# Nanobody substitutions at the helical surface of a Sel1 repeat protein

The nanobody covers a patch near the N terminus of its target, a bacterial Sel1 repeat-containing protein. Neighboring helices and their adjoining loops form this surface, presenting aromatic and aliphatic side chains among lysines and amides. All structures and effects described here come from computational prediction, with no experimental measurement of binding.

Target sequence: MATEELIKMKGDRLYKKALYEAQINNDNDAAFKLLTKSIGYKNPKAYYALGTWYLHGKHVEKNLELAIEYLNFSADGKYPEAFFDLGVCFEQGVGVKKDLDRAFEHYLQASLRGDKQSFYEVGRCYYHGIGVEKDQVLADYWLERAEELGITE

Starting nanobody sequence: QVQLVESGGGVVQAGGSLRLSCAASGSLGSKNVMAWYRQAPGNVRRLVAAISSVEGFTNYEDSVRGRFTISRDNAENTVSLQMNSLKPEDTAIYYCNVPIFITPFIKGESSWGQGTQVTVSS

Structure prediction before any mutation:
């Protein structure tokens, strides 16, 4: 087994244990410790989990700098939800300077990697000219795709 | 909102069995946990058993392990609790609860049923 594959398996195993503790045992202290170990193996799902906890102040004290750092590590690992959350951060100026061009870019990256909610956001961006030139034809295309995925706002 | 309806409660002698059922209606999303809680008179509501939609993880309170079995039917949006070898201390109102997760690690709103009475006579 390749060393990179072993590292991934260890990170994934710790992530799965954290998921069990959070969802079944309702023990977020245990989940936090396991997620912290999992990011030691650069697990992008674990980075996303901790990033969103710091972003919203859930189970930990809110920390926007750390949230953005962890979300960026998660996006480096190609985790689609991280691109979506970063898009929202750039659109609203949360933890980063507001930057609509980067917001649109991140939403697009999320959609290309399978994040379903971001199909709506890309369509909304084309519709209103958010970070991209307004284009009603592309807006209609993306919004129709979002509706096919069951997302209407 | 998710609406929950519990059924299957009743009076049974010690050593007997009951099967509780909870039907959920509304939007559950793809990430949820279906759980049974119970509340004996004068006590707080405590977890009995839980089963996740992702991975199918289960957990049981120690006092019911080996006697109770939780299961879910995703096609019917139903969670069941098979209760065997019932004891008088199992007497309680049993509640169904379905927390919905916004992310796998952030709970959203959860719903509770009205409860179903289980009475185990000696």
């Amino acid at each position: 087994m390749a060393t990179e594959e072993l590292i991934k398996m260890k990170g994934d195993r710790l992530y799965k244990k954290a998921l069990y503790e959070a969802q079944i045992n309702n023990d977020n202290d245990a989940a936090f410790k396991l997620l912290t170990k999992s990011i030691g193996y650069k697990n992008p799902k674990a980075y996303y989990a901790l990033g969103t906890w710091y972003l919203h102040g859930k189970h930990v004290e809110k920390n926007l700098e750390l949230a953005i750092e962890y979300l960026n590590f998660s996006a480096d690992g190609k985790y689609p939800e991280a691109f979506f959350d970063l898009g929202v951060c750039f659109e609203q100026g949360v933890g980063v300077k507001k930057d609509l061009d980067r917001a649109f870019e991140h939403y697009l990256q999320a959609s290309l990697r399978g994040d379903k909610q971001s199909f709506y956001e890309v369509g909304r961006c084309y519709y209103h000219g958010i970070g991209v030139e307004k284009d009603q034809v592309l807006a209609d295309y993306w919004l129709e795709r979002a509706e096919e995925l069951g997302i209407t706002e | 909102q998710v609406q929950l309806v519990e059924s299957g409660g009743g009076v049974v002698q010690a050593g007997g069995s009951l099967r509780l059922s909870c039907a959920a209606s509304g939007s559950l999303g793809s990430k949820n946990v279906m759980a049974w809680y119970r509340q004996a008179p004068g006590n707080v509501r405590r977890l009995v058993a839980a089963i996740s939609s992702v991975e199918g993880f289960t957990n049981y309170e120690d006092s019911v392990r080996g006697r109770f079995t939780i299961s879910r039917d995703n096609a019917e949006n139903t969670v069941s609790l098979q209760m065997n070898s019932l004891k008088p201390e199992d007497t309680a109102i049993y509640y169904c609860n379905v927390p919905i997760f916004i992310t796998p690690f952030i709970k959203g709103e959860s719903s509770w049923g009205q409860g179903t009475q289980v009475t185990v006579s000696s």

Residues are numbered sequentially along each chain, without an antibody numbering scheme. All substitutions are in the nanobody. Each mutant is made from and compared with the parent sequence, meaning the best design up to that point.

## The CDR1 and CDR2 margin

K31I/S52A changes Lys31 in CDR1, which has no persistent target contact, and Ser52 in CDR2, which grazes target Gln23 and Ile24. Predicted binding is improved, and this mutant becomes the parent sequence. Ala52 rests against target Ile24, Ile31 stays clear of the target, and binder Phe57 loses contact with target Leu19. A methyl group may suit the nonpolar Ile24 better than a hydroxyl does, although neither substitution is tested alone.

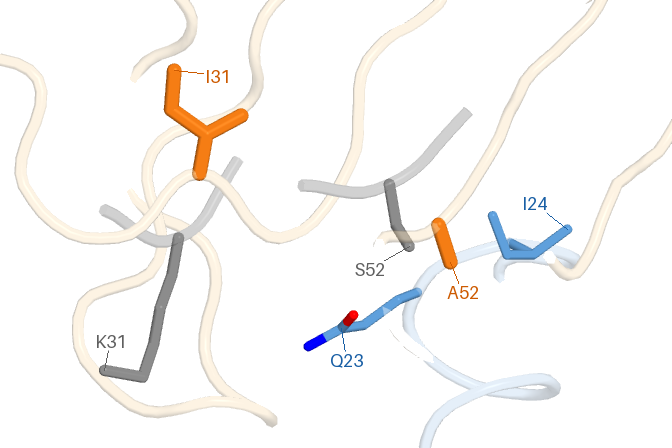
K31I/S52A near target Gln23 and Ile24, with old side chains in gray, new ones in orange and target residues in blue. Here and below, any dashes link polar atoms that lie close in one sampled model; the text goes by what most predictions agree on, which may be fewer bonds.

## The CDR3 tip

F105Y adds a hydroxyl to a ring that lies among target Tyr15, Ala18, Leu19, Ala22, Leu35, Ala49 and Trp53, while the backbone of Phe105 hydrogen-bonds to Trp53. The substitution is strongly disfavored by the calculation, which yields no reliable placement of the nanobody. This largely hydrophobic pocket probably lacks room for the extra atom or a polar partner for it.

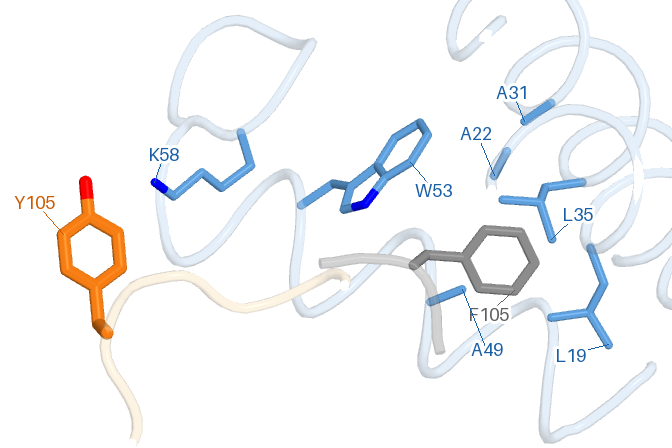
F105Y laid onto the earlier design's pose, among target Leu19, Ala22, Ala31, Leu35, Ala49 and Trp53.

P104T replaces the adjacent proline, whose backbone hydrogen-bonds to target Gln23. Predicted binding is greatly reduced, and the binding mode becomes uncertain. Threonine can in principle make the same backbone bond, so the likelier loss is the proline ring's restraint on the loop that presents Phe105.

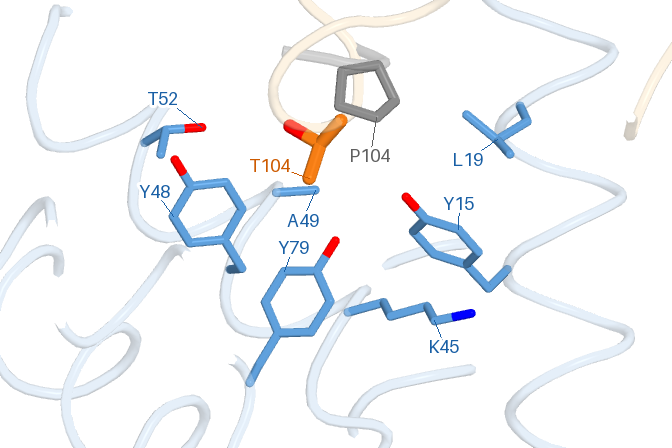
P104T with target Tyr15, Leu19, Tyr48, Ala49 and Thr52.

T103G removes a side chain that leans against target Tyr48. The change is predicted to be highly deleterious, leaving no dependable model of the complex. Glycine offers no side chain to the tyrosine and allows more backbone conformations, and either effect could unsettle the CDR3 tip.

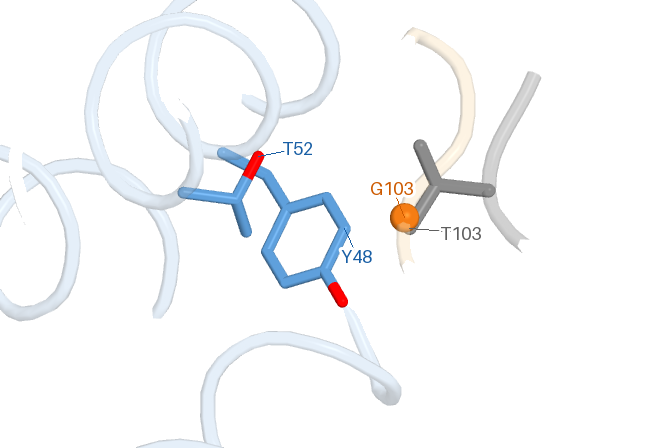
T103G beside target Tyr48 and Thr52.

F101N/F105W exchanges Phe101, which covers target Gln23, for a small amide, and enlarges the ring of Phe105 in the hydrophobic pocket. The calculation strongly disfavors the pair and cannot place the nanobody with confidence. Lost aromatic contact at 101 and crowding at 105 are both plausible causes.

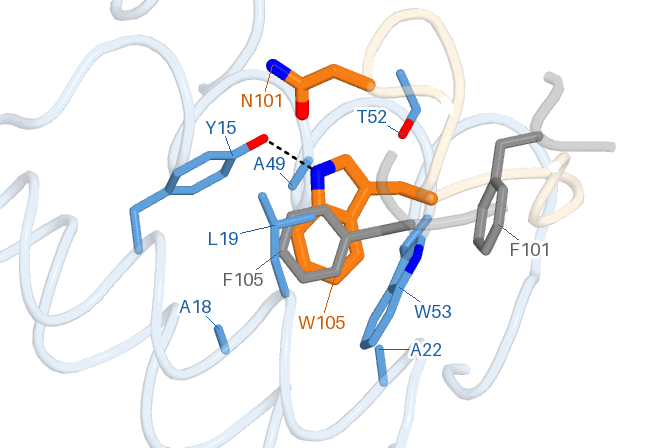
F101N/F105W with target Tyr15, Ala18, Leu19, Ala22, Ala49 and Trp53.

## CDR1 and CDR2 along the target helix from Lys16 to Ile24

V33E/V54L alters Val33, which in the parent sequence touches target Gln23 and Ile24, and Val54, which there has no lasting contact. Predicted binding is sharply reduced, with no well-defined complex. A carboxylate would be poorly accommodated against Ile24, but this mutant cannot separate that cost from any effect of Leu54.

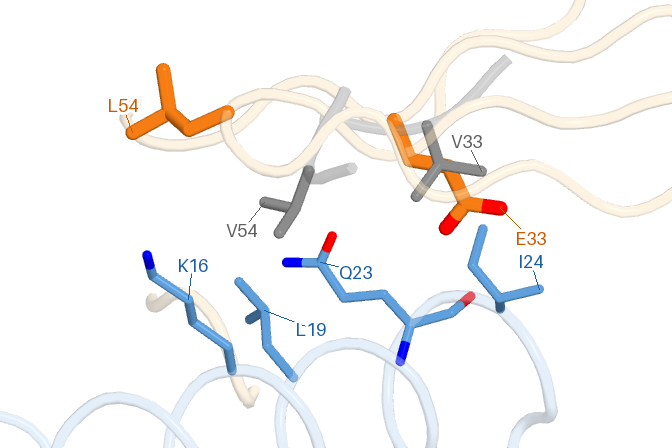
V33E/V54L near target Lys16, Leu19, Gln23 and Ile24.

N32W puts a large aromatic group in place of an asparagine that only brushes target Gln23. It is predicted to be deleterious. Trp32 makes the same marginal contact, so its bulk adds no useful interface, and the contacts do not explain the decline.

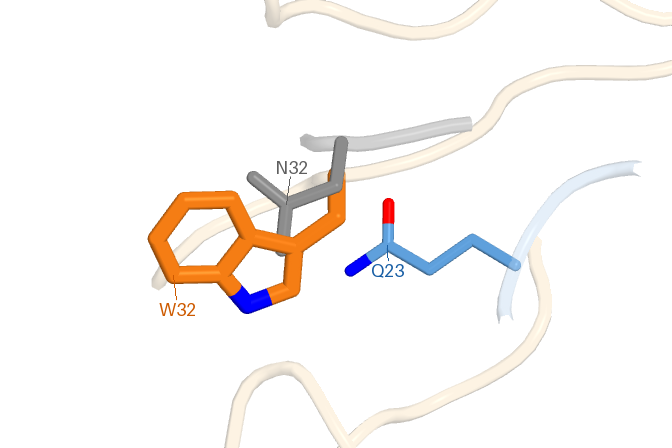
N32W near target Gln23.

V33L/F57Y lengthens Val33, next to target Gln23 and Ile24, and adds a hydroxyl to Phe57, which lies against target Tyr20. Although both changes are chemically conservative, the mutant is heavily disfavored by the calculation, and its orientation on the target is unresolved. Either position may have little room to spare.

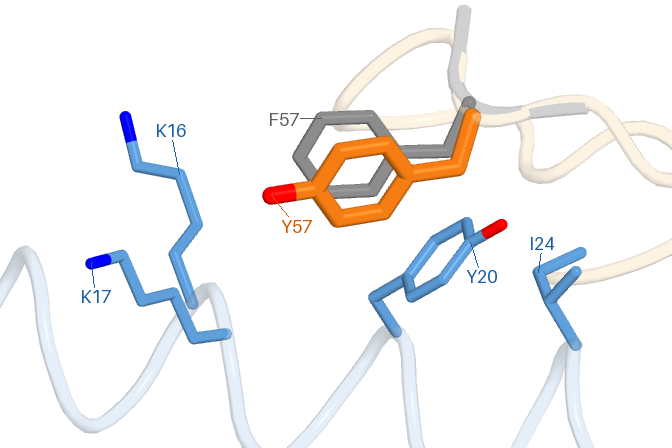
The F57Y substitution laid onto the earlier design's pose, with target Lys16, Lys17, Tyr20 and Ile24.

I51L/F105Y combines a change at Ile51, in faint contact with target Ile24, with tyrosine in place of the pocket-filling Phe105 of CDR3. Predicted binding is again greatly reduced, and no trustworthy complex emerges. F105Y alone has a comparable effect, so little can be inferred about Leu51.

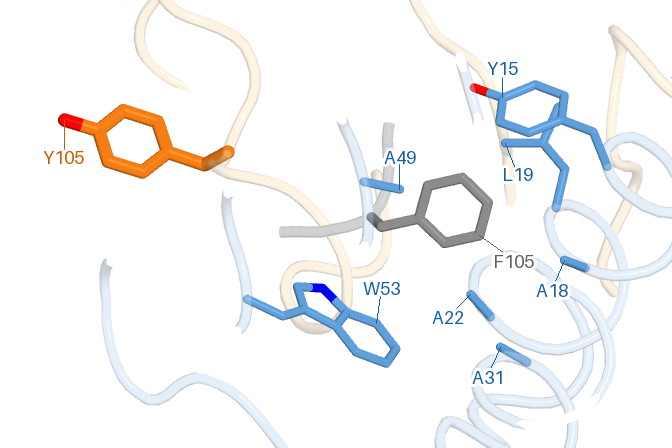
The F105Y substitution laid onto the earlier design's pose, among target Tyr15, Ala18, Leu19, Ala22, Ala49 and Trp53.

I51Y/V54N changes the same Ile51, at the fringe of target Ile24, together with Val54, which does not consistently reach the target. The calculation disfavors this mutant. Neither new residue holds a target contact, leaving the result largely unexplained, though a change in the shape of CDR2 is possible.

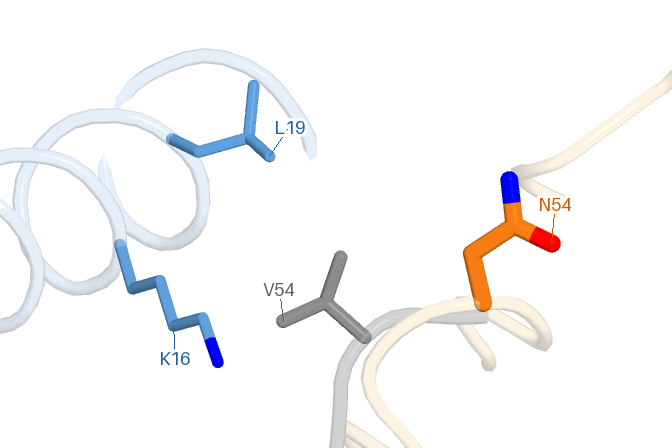
The V54N substitution near target Lys16 and Leu19.

S30R introduces a long, positively charged side chain at a CDR1 serine with no sustained target contact. The substitution is predicted to be beneficial and is carried into the parent sequence. Arg30 forms no stable contact either, but the interface shifts. Binder Phe57 regains target Leu19, Phe105 reaches target Ala31, and binder Asn59 trades its hydrogen bond to target Asn25 for one to Tyr20. The contact of Ala52 with target Ile24 fades, and the backbone bond from binder Thr58 to target Tyr20 is lost. The benefit appears indirect, perhaps reflecting a slightly different seating of the loops.

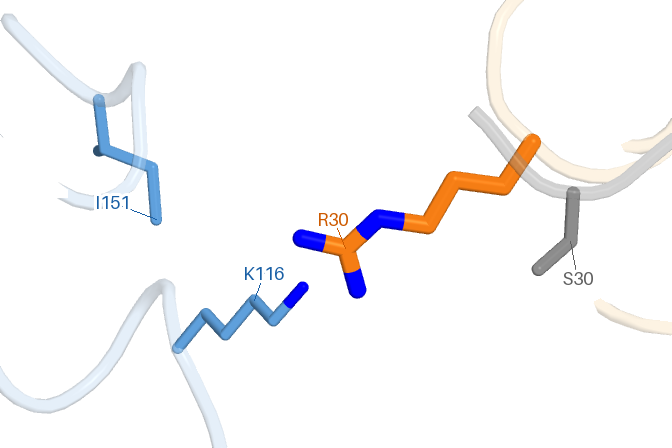
S30R with target Lys116 and Ile151.

V33R places arginine where Val33 now rests against target Gln23. Predicted binding is severely reduced, and the model no longer settles on a clear arrangement. A long, charged side chain probably does not fit the space that the compact valine occupies.

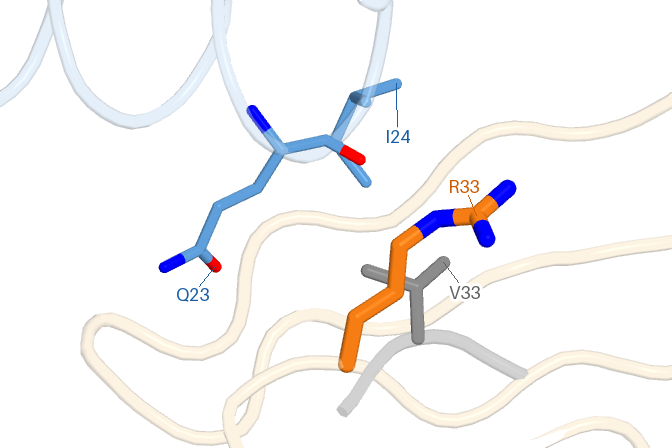
V33R beside target Gln23 and Ile24.

V33E, this time alone, puts the opposite charge at the same contact with target Gln23. It too is predicted to be highly deleterious, with an uncertain binding mode, and so could account for the earlier V33E/V54L result. Because both charges are disfavored, the site seems to prefer a small, nonpolar side chain.

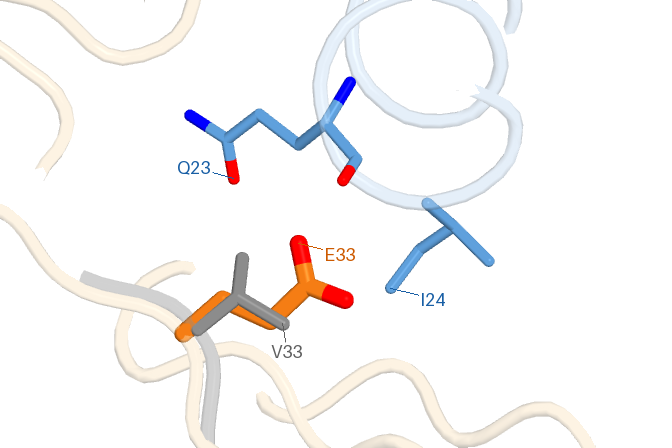
V33E laid onto the earlier design's pose, beside target Gln23 and Ile24.

A52V/T103K enlarges Ala52, now only lightly touching target Gln23 and Ile24, and replaces Thr103 of CDR3, now just within reach of target Tyr48 and Thr52. The pair is strongly disfavored by the calculation, and no reliable complex results. Valine may crowd the helix, or lysine, like glycine before it, may fail to support the CDR3 tip as the β-branched threonine does.

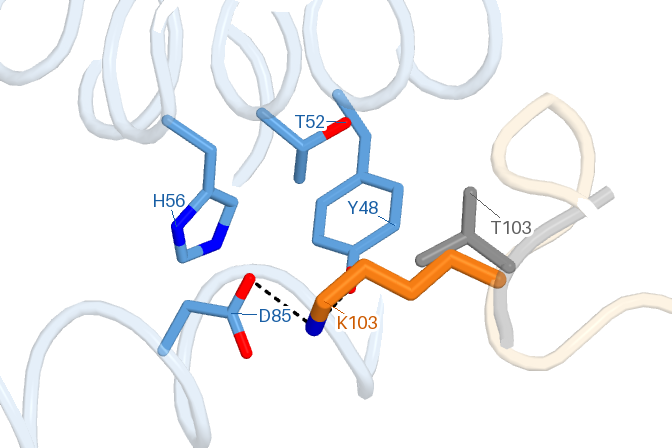
The T103K substitution near target Tyr48, Thr52, His56 and Asp85.

V33T/F57M makes Val33 more polar beside target Gln23 and replaces Phe57, whose ring now spans target Lys16, Leu19, Tyr20 and Ile24. Predicted binding is reduced by a large margin. Thr33 hydrogen-bonds to the backbone of target Gln23, while Met57 retains only Leu19 and Tyr20. Binder Ala50 and Phe101 gain contacts with target Ile24 and Ala22, respectively, but binder Glu55 no longer lies against target Lys16. The new hydrogen bond may not repay the loss of a broad aromatic face or the burial of a hydroxyl.

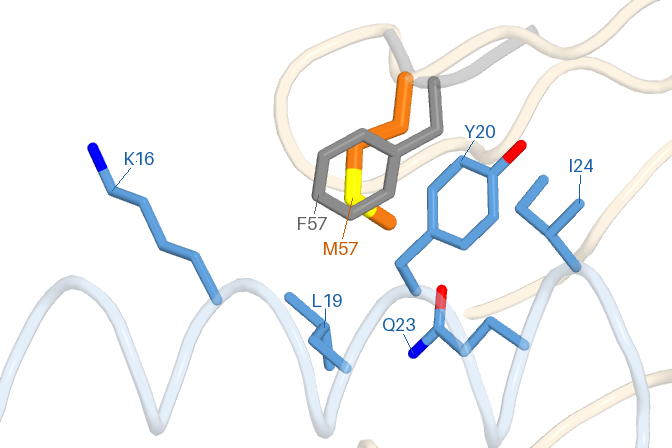
The F57M substitution with target Lys16, Leu19, Tyr20, Gln23 and Ile24.

## The CDR3 flanks, the end of CDR2 and the hydrophobic pocket

P99R/E109D changes residues on either side of the CDR3 tip, neither of which maintains contact with the target. The calculation favors this mutant, which becomes the parent sequence. Arg99 and Asp109 also stay off the target. Binder Lys107 recovers a hydrogen bond to target Asn26 seen in the starting design, and Asn59 loses its bond to target Tyr20. The pair may adjust the conformation of CDR3, but neither substitution can be credited separately.

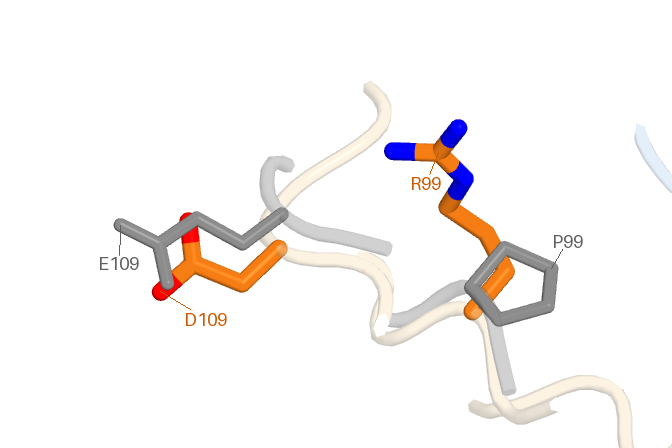
P99R/E109D, with no target residue close enough to be drawn.

N59H replaces an asparagine that sits against target Ile24. Predicted binding is essentially unchanged, and the parent sequence keeps Asn59. His59 preserves that contact and hydrogen-bonds to target Tyr20, while binder Phe57 loses touch with Ile24. The gain and the loss may roughly cancel.

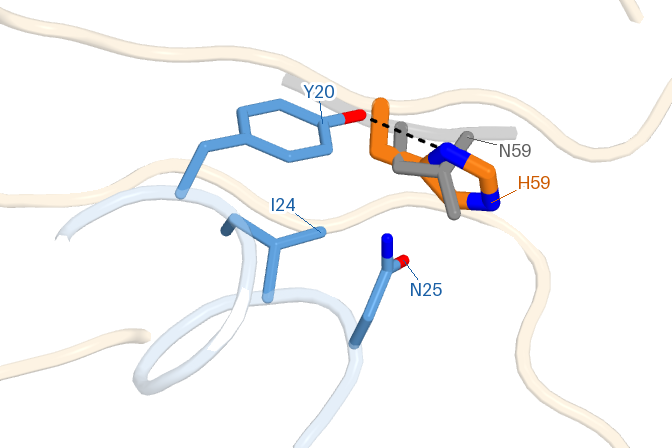
N59H with target Tyr20, Ile24 and Asn25.

F105W/I106Y enlarges both Phe105, in the hydrophobic pocket, and Ile106, which contacts target Thr52, Trp53 and Lys58. The effect is predicted to be strongly deleterious. Trp105 keeps most of the pocket contacts but loses target Ala31, and its backbone hydrogen bond moves from target Trp53 to target His59. Tyr106 retains only Lys58. New hydrogen bonds, from the backbone of binder Thr58 to target Tyr20 and from Arg99 to the backbone of target Gln23, do not compensate. The larger side chains probably displace the CDR3 tip, although their separate contributions are unknown.

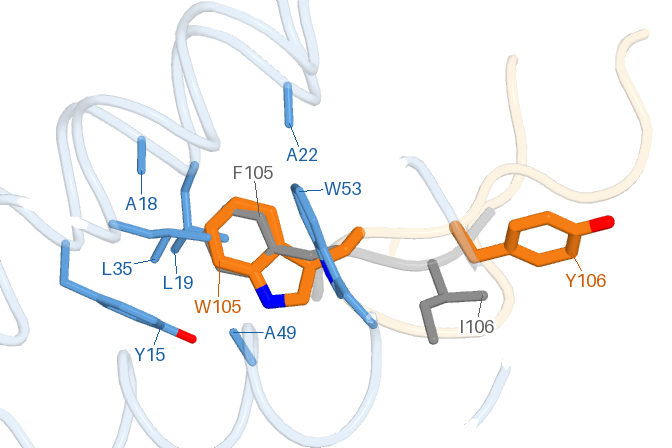
F105W/I106Y with target Tyr15, Ala18, Leu19, Ala22, Leu35, Ala49 and Trp53.

## The resulting complex

The best design overall carries S30R/K31I/S52A/P99R/E109D. Its interface is modeled with confidence, and its predicted binding is greatly improved over that of the starting nanobody.

Final nanobody sequence: QVQLVESGGGVVQAGGSLRLSCAASGSLGRINVMAWYRQAPGNVRRLVAAIASVEGFTNYEDSVRGRFTISRDNAENTVSLQMNSLKPEDTAIYYCNVRIFITPFIKGDSSWGQGTQVTVSS

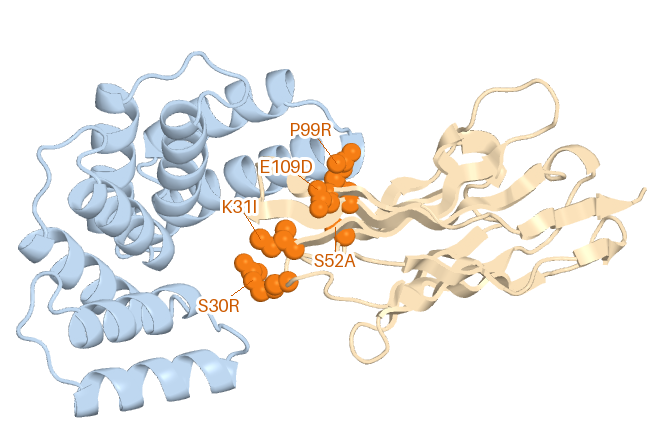
The whole final complex, with the target in pale blue, the nanobody in pale orange and side chains that differ from the start as orange spheres.

## What the target wants from a binder

The predictions favor phenylalanine at binder position 105, filling the pocket lined by target Tyr15, Ala18, Leu19, Ala22, Ala31, Leu35, Ala49 and Trp53. Thr103 and Pro104 appear to shape the loop that delivers it, with the proline backbone bonded to target Gln23. Alongside, the best design keeps aliphatic Ile106 against target Thr52, Trp53 and Lys58, and Lys107 hydrogen-bonded to target Asn26.

Along the target helix, the calculation favors compact, nonpolar Val33 next to Gln23. It also supports keeping aromatic Phe101 over Gln23 and Phe57 across Lys16, Leu19, Tyr20 and Ile24, although these two are changed only in double mutants. Binder Glu55, never varied, supplies a salt bridge to target Lys16, and position 59 accepts asparagine or histidine against target Ile24.

The predicted gains all come from substitutions at or beyond the edge of the interface, with the central side chains left intact. The changes to avoid, on these predictions, are a charge at 33, tryptophan at 32, glycine at 103, threonine at 104 and tyrosine at 105, as well as, on evidence from double mutants only, tryptophan at 105.